The target is a SnoaL-like domain-containing protein, possibly a single domain of a longer chain. The site spans a short helical stretch, the loops around it and a few strand residues, mixing hydrophobic side chains with exposed backbone and acidic groups.

Target sequence: MSNKEIVVKAMKEFFVDRDHNAIEKYWQENYIQHNPGMIDGHPGLRDILKNSIDSGFKWEPGIFVESGDLVIAHSEVHGWGPNPLIVVDIFRFEDGKIAEHWDVVQEEVPASKTASGNSMTSFNRKGSDK

The starting binder is a nanobody: QVQLQESGGGLVQPGGSLRLSCAASGDFSSIKTVGWYRQAPGHQRELVAVKFRGGGAHYTESVKGRFTISRDNARKMVYLQMNSLKPEDTAVYYCNANEFYFPYLTNSPYSYWGQGTQVTVSS

Co-folded model of the target and the binder:
Amino acid sequence: MSNKEIVVKAMKEFFVDRDHNAIEKYWQENYIQHNPGMIDGHPGLRDILKNSIDSGFKWEPGIFVESGDLVIAHSEVHGWGPNPLIVVDIFRFEDGKIAEHWDVVQEEVPASKTASGNSMTSFNRKGSDK
Amino acid sequence: QVQLQESGGGLVQPGGSLRLSCAASGDFSSIKTVGWYRQAPGHQRELVAVKFRGGGAHYTESVKGRFTISRDNARKMVYLQMNSLKPEDTAVYYCNANEFYFPYLTNSPYSYWGQGTQVTVSS
């Protein structure tokens, strides 16, 4: 199973299924977290699941880059706000598990309001061609 | 930074209603998500309702249709209207405010908590 395939399974099992077993299955116990709203390790992930409710979460990745131990995903995320978020996630792997995570998060601007008229991502996005 | 203070808790009979209020002070305009949590004796604190700035509200299944979360940005207030109350709703209710959308984190320096207000539903 490639590191990209692990990311896809982890995102589904953790966020969509809200399966606590995903934590030990896909993340190193002491993985390093760089999102400014999160803490390191499994405690941060348990905190997310403890506090989560079904808000219509959907993760729609479009672009992946794999290089060595790194996986980068550029995606659209629904359910974490009134509008979609555009997210770049960076995962570093050790021994088949996520060892380190960074992200960059931006609120989506609809294509009708971008300077170019291009969407911030066109993969599976609704209403992007206006 | 935001400071939160809850009010409006109390004793009510089953089937009754209460409205919880949460007054915020500080930079409420930076808050993307507001919520209510509750903790019954001997239980872990649980999320009851969440509302995004400019948008939708989401509820835990046991309160859907009975509880309504609302936010008044001009007055810096968060409310929880609780109707058709049941003994199972007895808990300390906590107001929460976050500078981030999901995920909600209790350990984040960008997540703020009130001190709680007791709701007791007794038959």

Residues are numbered sequentially along each chain, without an antibody numbering scheme. Every structure and outcome here is computed, and nothing has been measured. Each mutant is made from the best design so far, called the template, and compared with it. Edits are always in the binder.

Does Phe100Leu/Thr106His gain or lose affinity relative to the template?

Prediction: It loses a great deal. In the binder's CDR3, Phe100 rests against the target's Pro36 and Gly37, while Thr106 hydrogen-bonds to the target's Asp47 through both backbone and side chain. The mutant cannot be placed reliably. Leucine lacks a flat ring and histidine is bulkier than threonine, so either could spoil the fit.

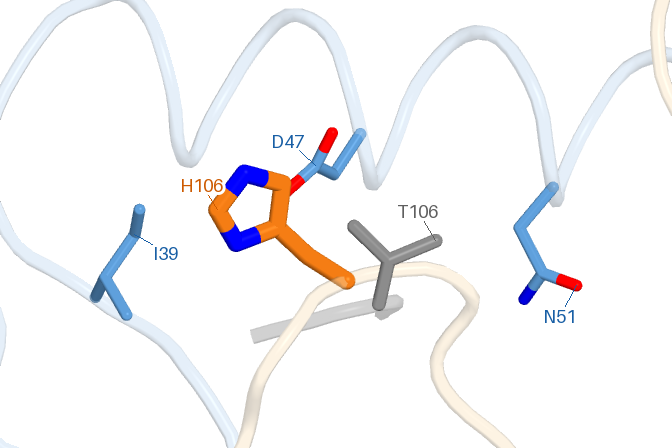
Thr106His near the target's Ile39, Asp47 and Asn51, with the old side chain gray, the new one orange and target residues blue. In every panel, a dashed line is a polar contact in that particular model; the description keeps to bonds found in a majority of the models.

Up, down or flat: how does Tyr101Lys/Ser108Gly affect binding?

Prediction: Far down. CDR3's Tyr101 lies against the target's Gly81 and Pro82 and hydrogen-bonds to its Glu107, while binder Ser108 only grazes the target's Gly37. No dependable pose emerges. Lysine could in principle pair with the glutamate, but probably cannot replace the ring's broad surface.

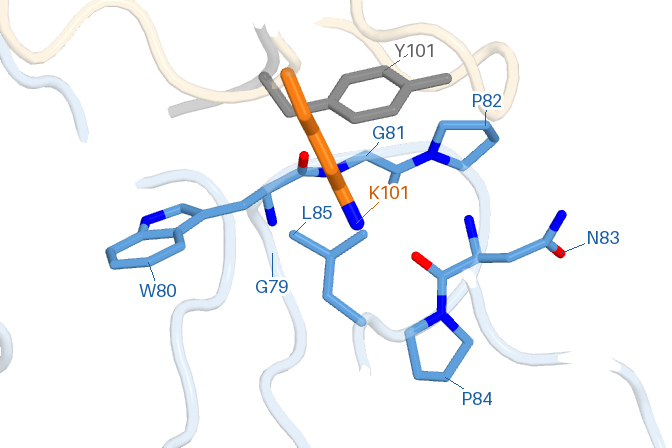
Tyr101Lys overlaid on the template's pose, beside target residues Gly79 to Leu85.

How does Gly55Asn/Ser108Glu compare with the template in affinity?

Prediction: It falls far short. Binder Gly55, in CDR2, only brushes the target's Pro82, as Ser108 does the target's Gly37. Such light contacts do not explain why the pose becomes uncertain, though larger side chains may simply lack room.

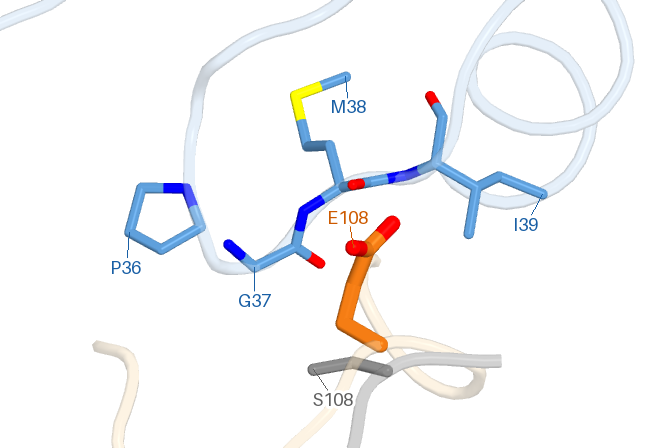
Ser108Glu overlaid on the template's pose, beside target residues Pro36 to Ile39.

What is the impact of Lys32Asn/Phe102Ile on binding strength?

Prediction: It decreases, and the binder's placement becomes unreliable. Lys32 in CDR1 has no lasting contact with the target, whereas Phe102 in CDR3 leans on the target's Trp80. Losing that aromatic pairing is the likelier cause, though the edits are not separated.

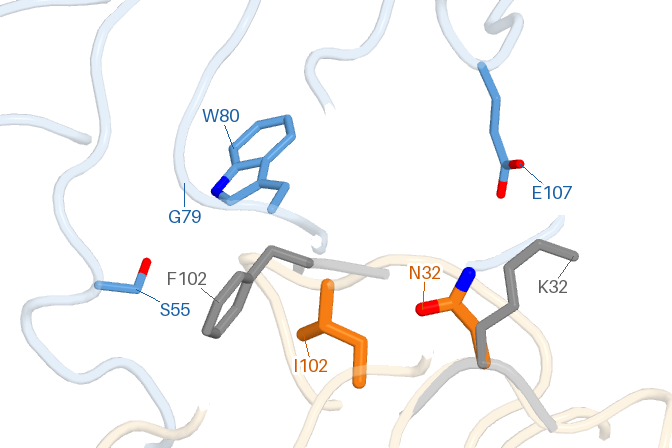
Lys32Asn/Phe102Ile overlaid on the template's pose, with the target's Ser55, Gly79, Trp80 and Glu107.

What does Gly56Ala/Tyr104Gly do to affinity?

Prediction: It raises it greatly. In CDR2, Ala56 reaches the target's Pro82, where glycine had no steady contact. In CDR3, Tyr104 only skimmed the target's Asp47, Ile48 and Asn51, and glycine stays close to Asp47 and Asn51.

The pose shifts. Binder Tyr101 now meets the target's Leu85, Phe102 meets its Met38, and the backbone of Pro103 hydrogen-bonds to its Ser52. Binder Leu47 and His58 give up contacts with the target's Ile53, and His58 also leaves its Ser55. Removing a bulky, little-used ring may let CDR3 settle more closely, but the alanine could contribute too. Both edits enter the template.

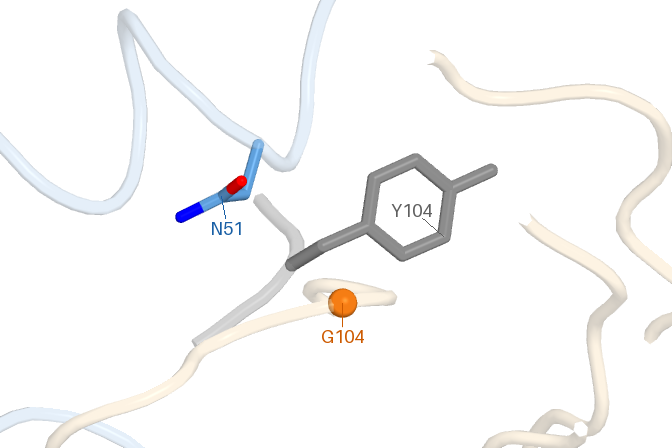
Tyr104Gly beside the target's Asn51.

How would you describe the impact of Phe100Tyr/Ser108Gly on binding?

Prediction: Strongly negative, most likely. Binder Ser108 now hydrogen-bonds to the backbone of the target's Gly37, a bond that glycine drops. Tyr100 only grazes the target's Pro36, where phenylalanine covered both Pro36 and Gly37. The pose moves, undoing CDR3 contacts with the target's Met38, Asp47 and Ser52. Both edits loosen the hold on one target loop, which may explain the size of the loss.

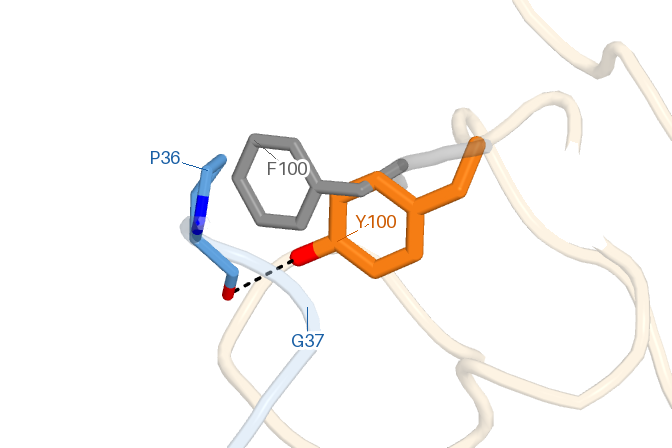
Phe100Tyr beside the target's Pro36 and Gly37.

Is affinity gained or lost with Tyr101Phe/Phe102Gln?

Prediction: Much is lost. Binder Phe102 sits among the target's Met38, Ile48 and Trp80, and glutamine keeps only Trp80. Phe101 touches the target's Glu107 instead of the Leu85 and Val105 that tyrosine reached, and binder Pro103 loses its hydrogen bond. A polar amide is probably a poor filling for the hydrophobic spot at 102.

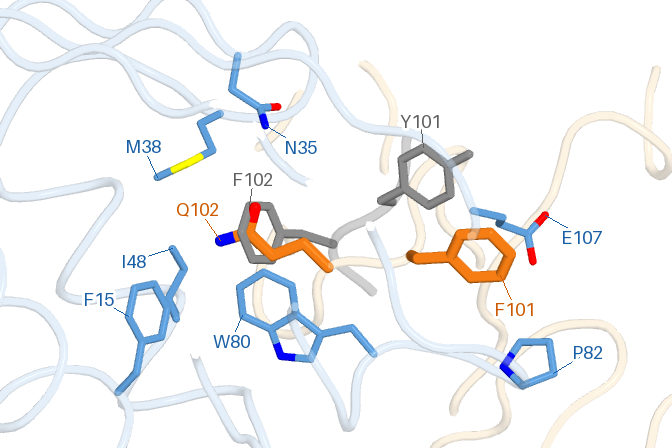
Tyr101Phe/Phe102Gln with target residues including Met38, Ile48, Trp80 and Glu107.

Does Thr106Ile/Pro109Gly send binding up, down or neither?

Prediction: Sharply down, with no trustworthy pose. Isoleucine lacks the hydroxyl that binder Thr106 offers the target's Asp47. Pro109, also in CDR3, hardly meets the target's Ile39, but swapping rigid proline for flexible glycine could slacken the loop.

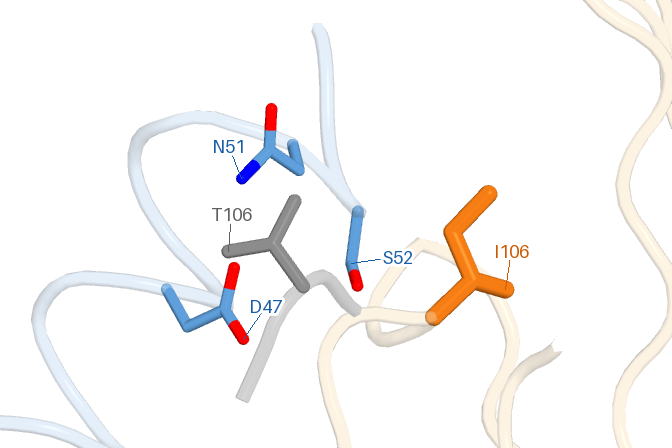
Thr106Ile overlaid on the template's pose, near the target's Asp47, Asn51 and Ser52.

How does the affinity of Ala56Ile/Phe100Val measure up to the template's?

Prediction: It falls well below, and the model finds no settled arrangement. Isoleucine may crowd the target's Pro82, which binder Ala56 already touches. Valine is probably too short to cover the target's Pro36 and Gly37 as Phe100 does.

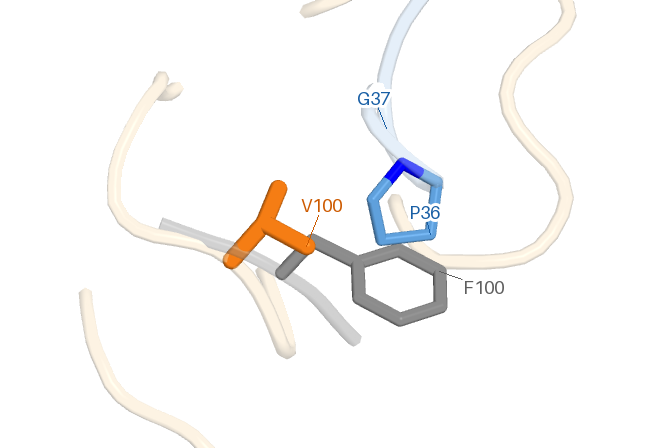
Phe100Val beside the target's Pro36 and Gly37.

What happens to binding strength with Phe100Asp/Tyr101Glu?

Prediction: It decreases steeply, and the pose is uncertain. Acids replace the rings that rest on the target's Pro36 and Gly37 and on its Leu85 and Val105. Burying charge against these largely nonpolar surfaces is likely to be costly, and the target's nearby Glu107 may add repulsion.

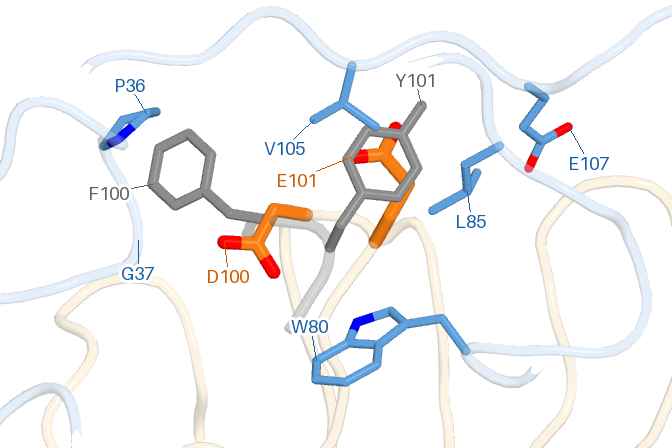
Phe100Asp/Tyr101Glu with the target's Pro36, Gly37, Trp80, Leu85, Val105 and Glu107.

What do Phe52Leu/Ser108Arg together do to affinity?

Prediction: They lower it greatly, leaving no convincing pose. Phe52 in CDR2 lies against the target's Trp80, and leucine offers no aromatic face. Arginine is probably too long to reproduce the close hydrogen bond from binder Ser108 to the target's Gly37 backbone.

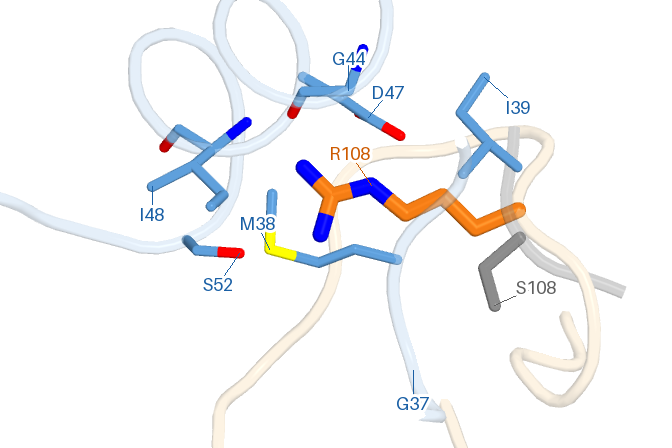
Ser108Arg overlaid on the template's pose, near target residues including Gly37, Met38, Ile39 and Asp47.

How would you judge the effect of Tyr101Arg/Thr106Val on binding?

Prediction: Very negative, most likely, with the placement unresolved. Valine has threonine's shape but cannot make its side-chain hydrogen bond to the target's Asp47. Arginine brings charge to where binder Tyr101 meets the target's Leu85 and Val105. As with lysine, a possible salt bridge to the target's Glu107 does not rescue the mutant.

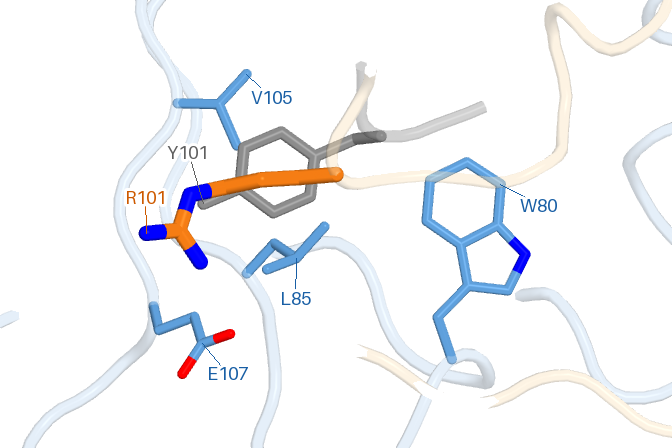
Tyr101Arg overlaid on the template's pose, near the target's Trp80, Leu85, Val105 and Glu107.

Does Phe52Tyr/Asn107Thr lose or gain affinity?

Prediction: It gains. Binder Tyr52 keeps the contact with the target's Trp80, extends over its Gly81 and Pro82, and hydrogen-bonds to its Gly79 backbone. In CDR3, Thr107 trades asparagine's hydrogen bond to the target's Pro43 backbone for a side-chain bond to its Asp47. It keeps the backbone bond to Asp47 and nestles against the target's Ile39 and Pro43. Each new hydroxyl appears to find a partner, so neither edit takes sole credit. Both are carried forward.

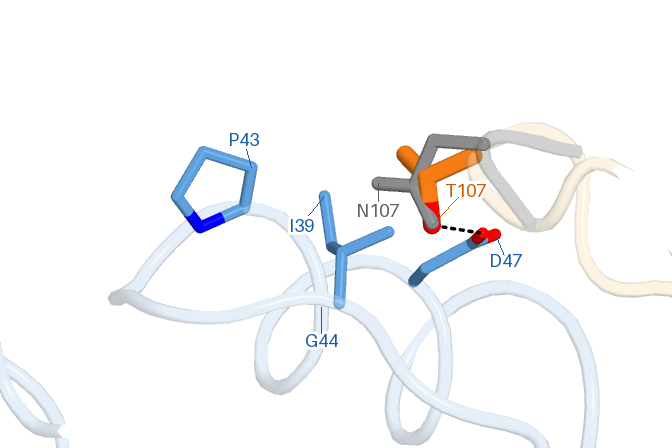
Asn107Thr among the target's Ile39, Pro43, Gly44 and Asp47.

Up, down or flat: where does Phe102Trp/Pro103Tyr take binding?

Prediction: Down. Binder Trp102 keeps the target's Asn35, Met38 and Trp80 but exchanges its Ile48 for its Val105. Tyr103 reaches the target's Ser55 and Trp80 and bonds to its Gly79 backbone, while proline's bond to the target's Ser52 disappears. Hydrogen bonds from binder Tyr37 to the target's Asn51 and from binder Tyr101 to its Glu107 also go. The larger rings seem to win new contacts at the cost of established ones.

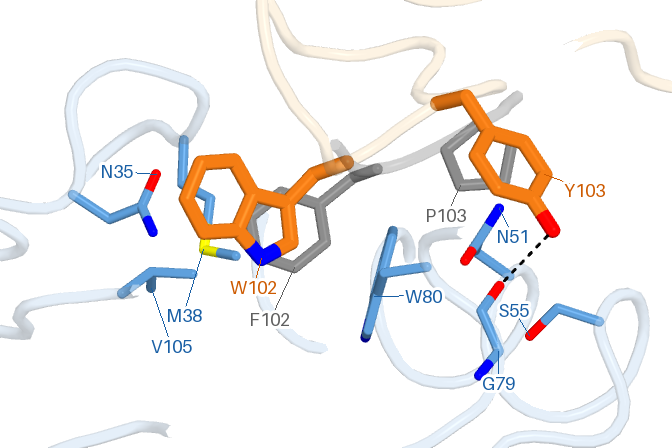
Phe102Trp/Pro103Tyr with target residues including Asn35, Met38, Ser55, Gly79, Trp80 and Val105.

How does Tyr52Phe/Thr107Ile compare with the template in affinity?

Prediction: It falls far short. Both binder positions keep their packing partners, but their side-chain hydrogen bonds to the target's Gly79 and Asp47 vanish. Elsewhere, bonds to the target's Asn51 and Ser52 are lost, and new contacts with its Ile53, Ser55 and Pro82 do not compensate. This suggests that polar pairing matters here beyond shape alone.

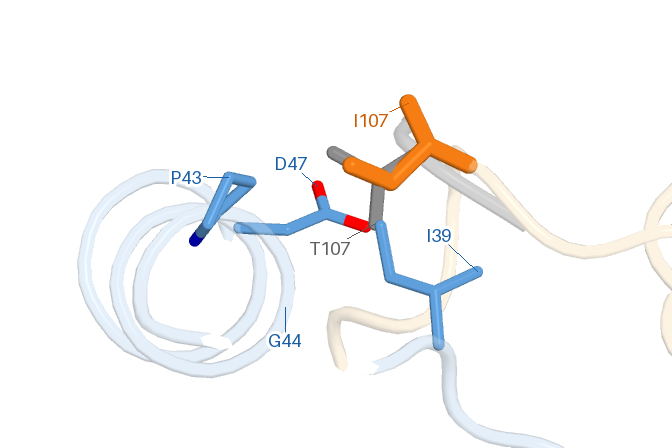
Thr107Ile among the target's Ile39, Pro43, Gly44 and Asp47.

What is the effect of Tyr52Asp/Thr107Ile on binding strength?

Prediction: It decreases heavily, and no reliable pose is found. Isoleucine again removes the hydroxyl facing the target's Asp47, while aspartate removes the ring lying along its Trp80, Gly81 and Pro82. Since the mutant with Phe52 and Ile107 still has a pose, a ring at binder position 52 probably helps seat the nanobody.

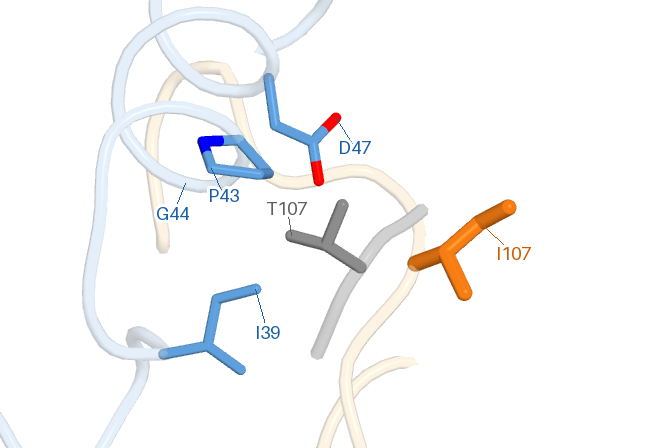
Thr107Ile overlaid on the template's pose, near the target's Ile39, Pro43, Gly44 and Asp47.

The best design overall carries Phe52Tyr/Gly56Ala/Tyr104Gly/Asn107Thr. It is predicted to bind far better than the start, with a confidently modelled interface.

Final sequence: QVQLQESGGGLVQPGGSLRLSCAASGDFSSIKTVGWYRQAPGHQRELVAVKYRGGAAHYTESVKGRFTISRDNARKMVYLQMNSLKPEDTAVYYCNANEFYFPGLTTSPYSYWGQGTQVTVSS

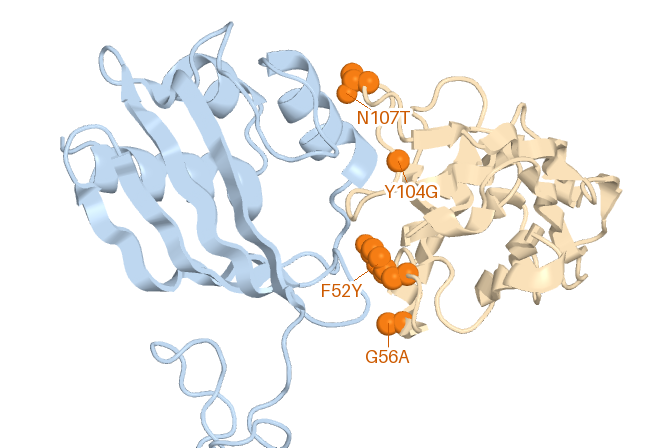
The final complex, with the target pale blue, the binder pale orange and the side chains that differ from the start as orange spheres.

The predictions favor a binder that covers this target's nonpolar patches with aromatic rings. In CDR3, that means Phe100 on the target's Pro36 and Gly37, Tyr101 between its Trp80, Leu85 and Val105 with a hydrogen bond to its Glu107, and Phe102 among its Asn35, Met38, Ile48 and Trp80. In CDR2, Tyr52 follows the target's loop from Gly79 to Pro82.

They also favor small hydroxyl side chains next to those rings: binder Thr106 and Thr107 at the target's Asp47, and Ser108 at its Gly37 backbone. Binder Pro103 and framework Tyr37 add hydrogen bonds to the target's Ser52 and Asn51, Leu105 lies against its Ile48, and small residues suit binder positions 56 and 104.

The predictions disfavor charged or aliphatic replacements for the rings, extra bulk at binder positions 102 and 103, and loss of the hydroxyls at 106 to 108. Because every mutant pairs two edits, these preferences are inferred from recurring patterns, and no single edit's effect is isolated.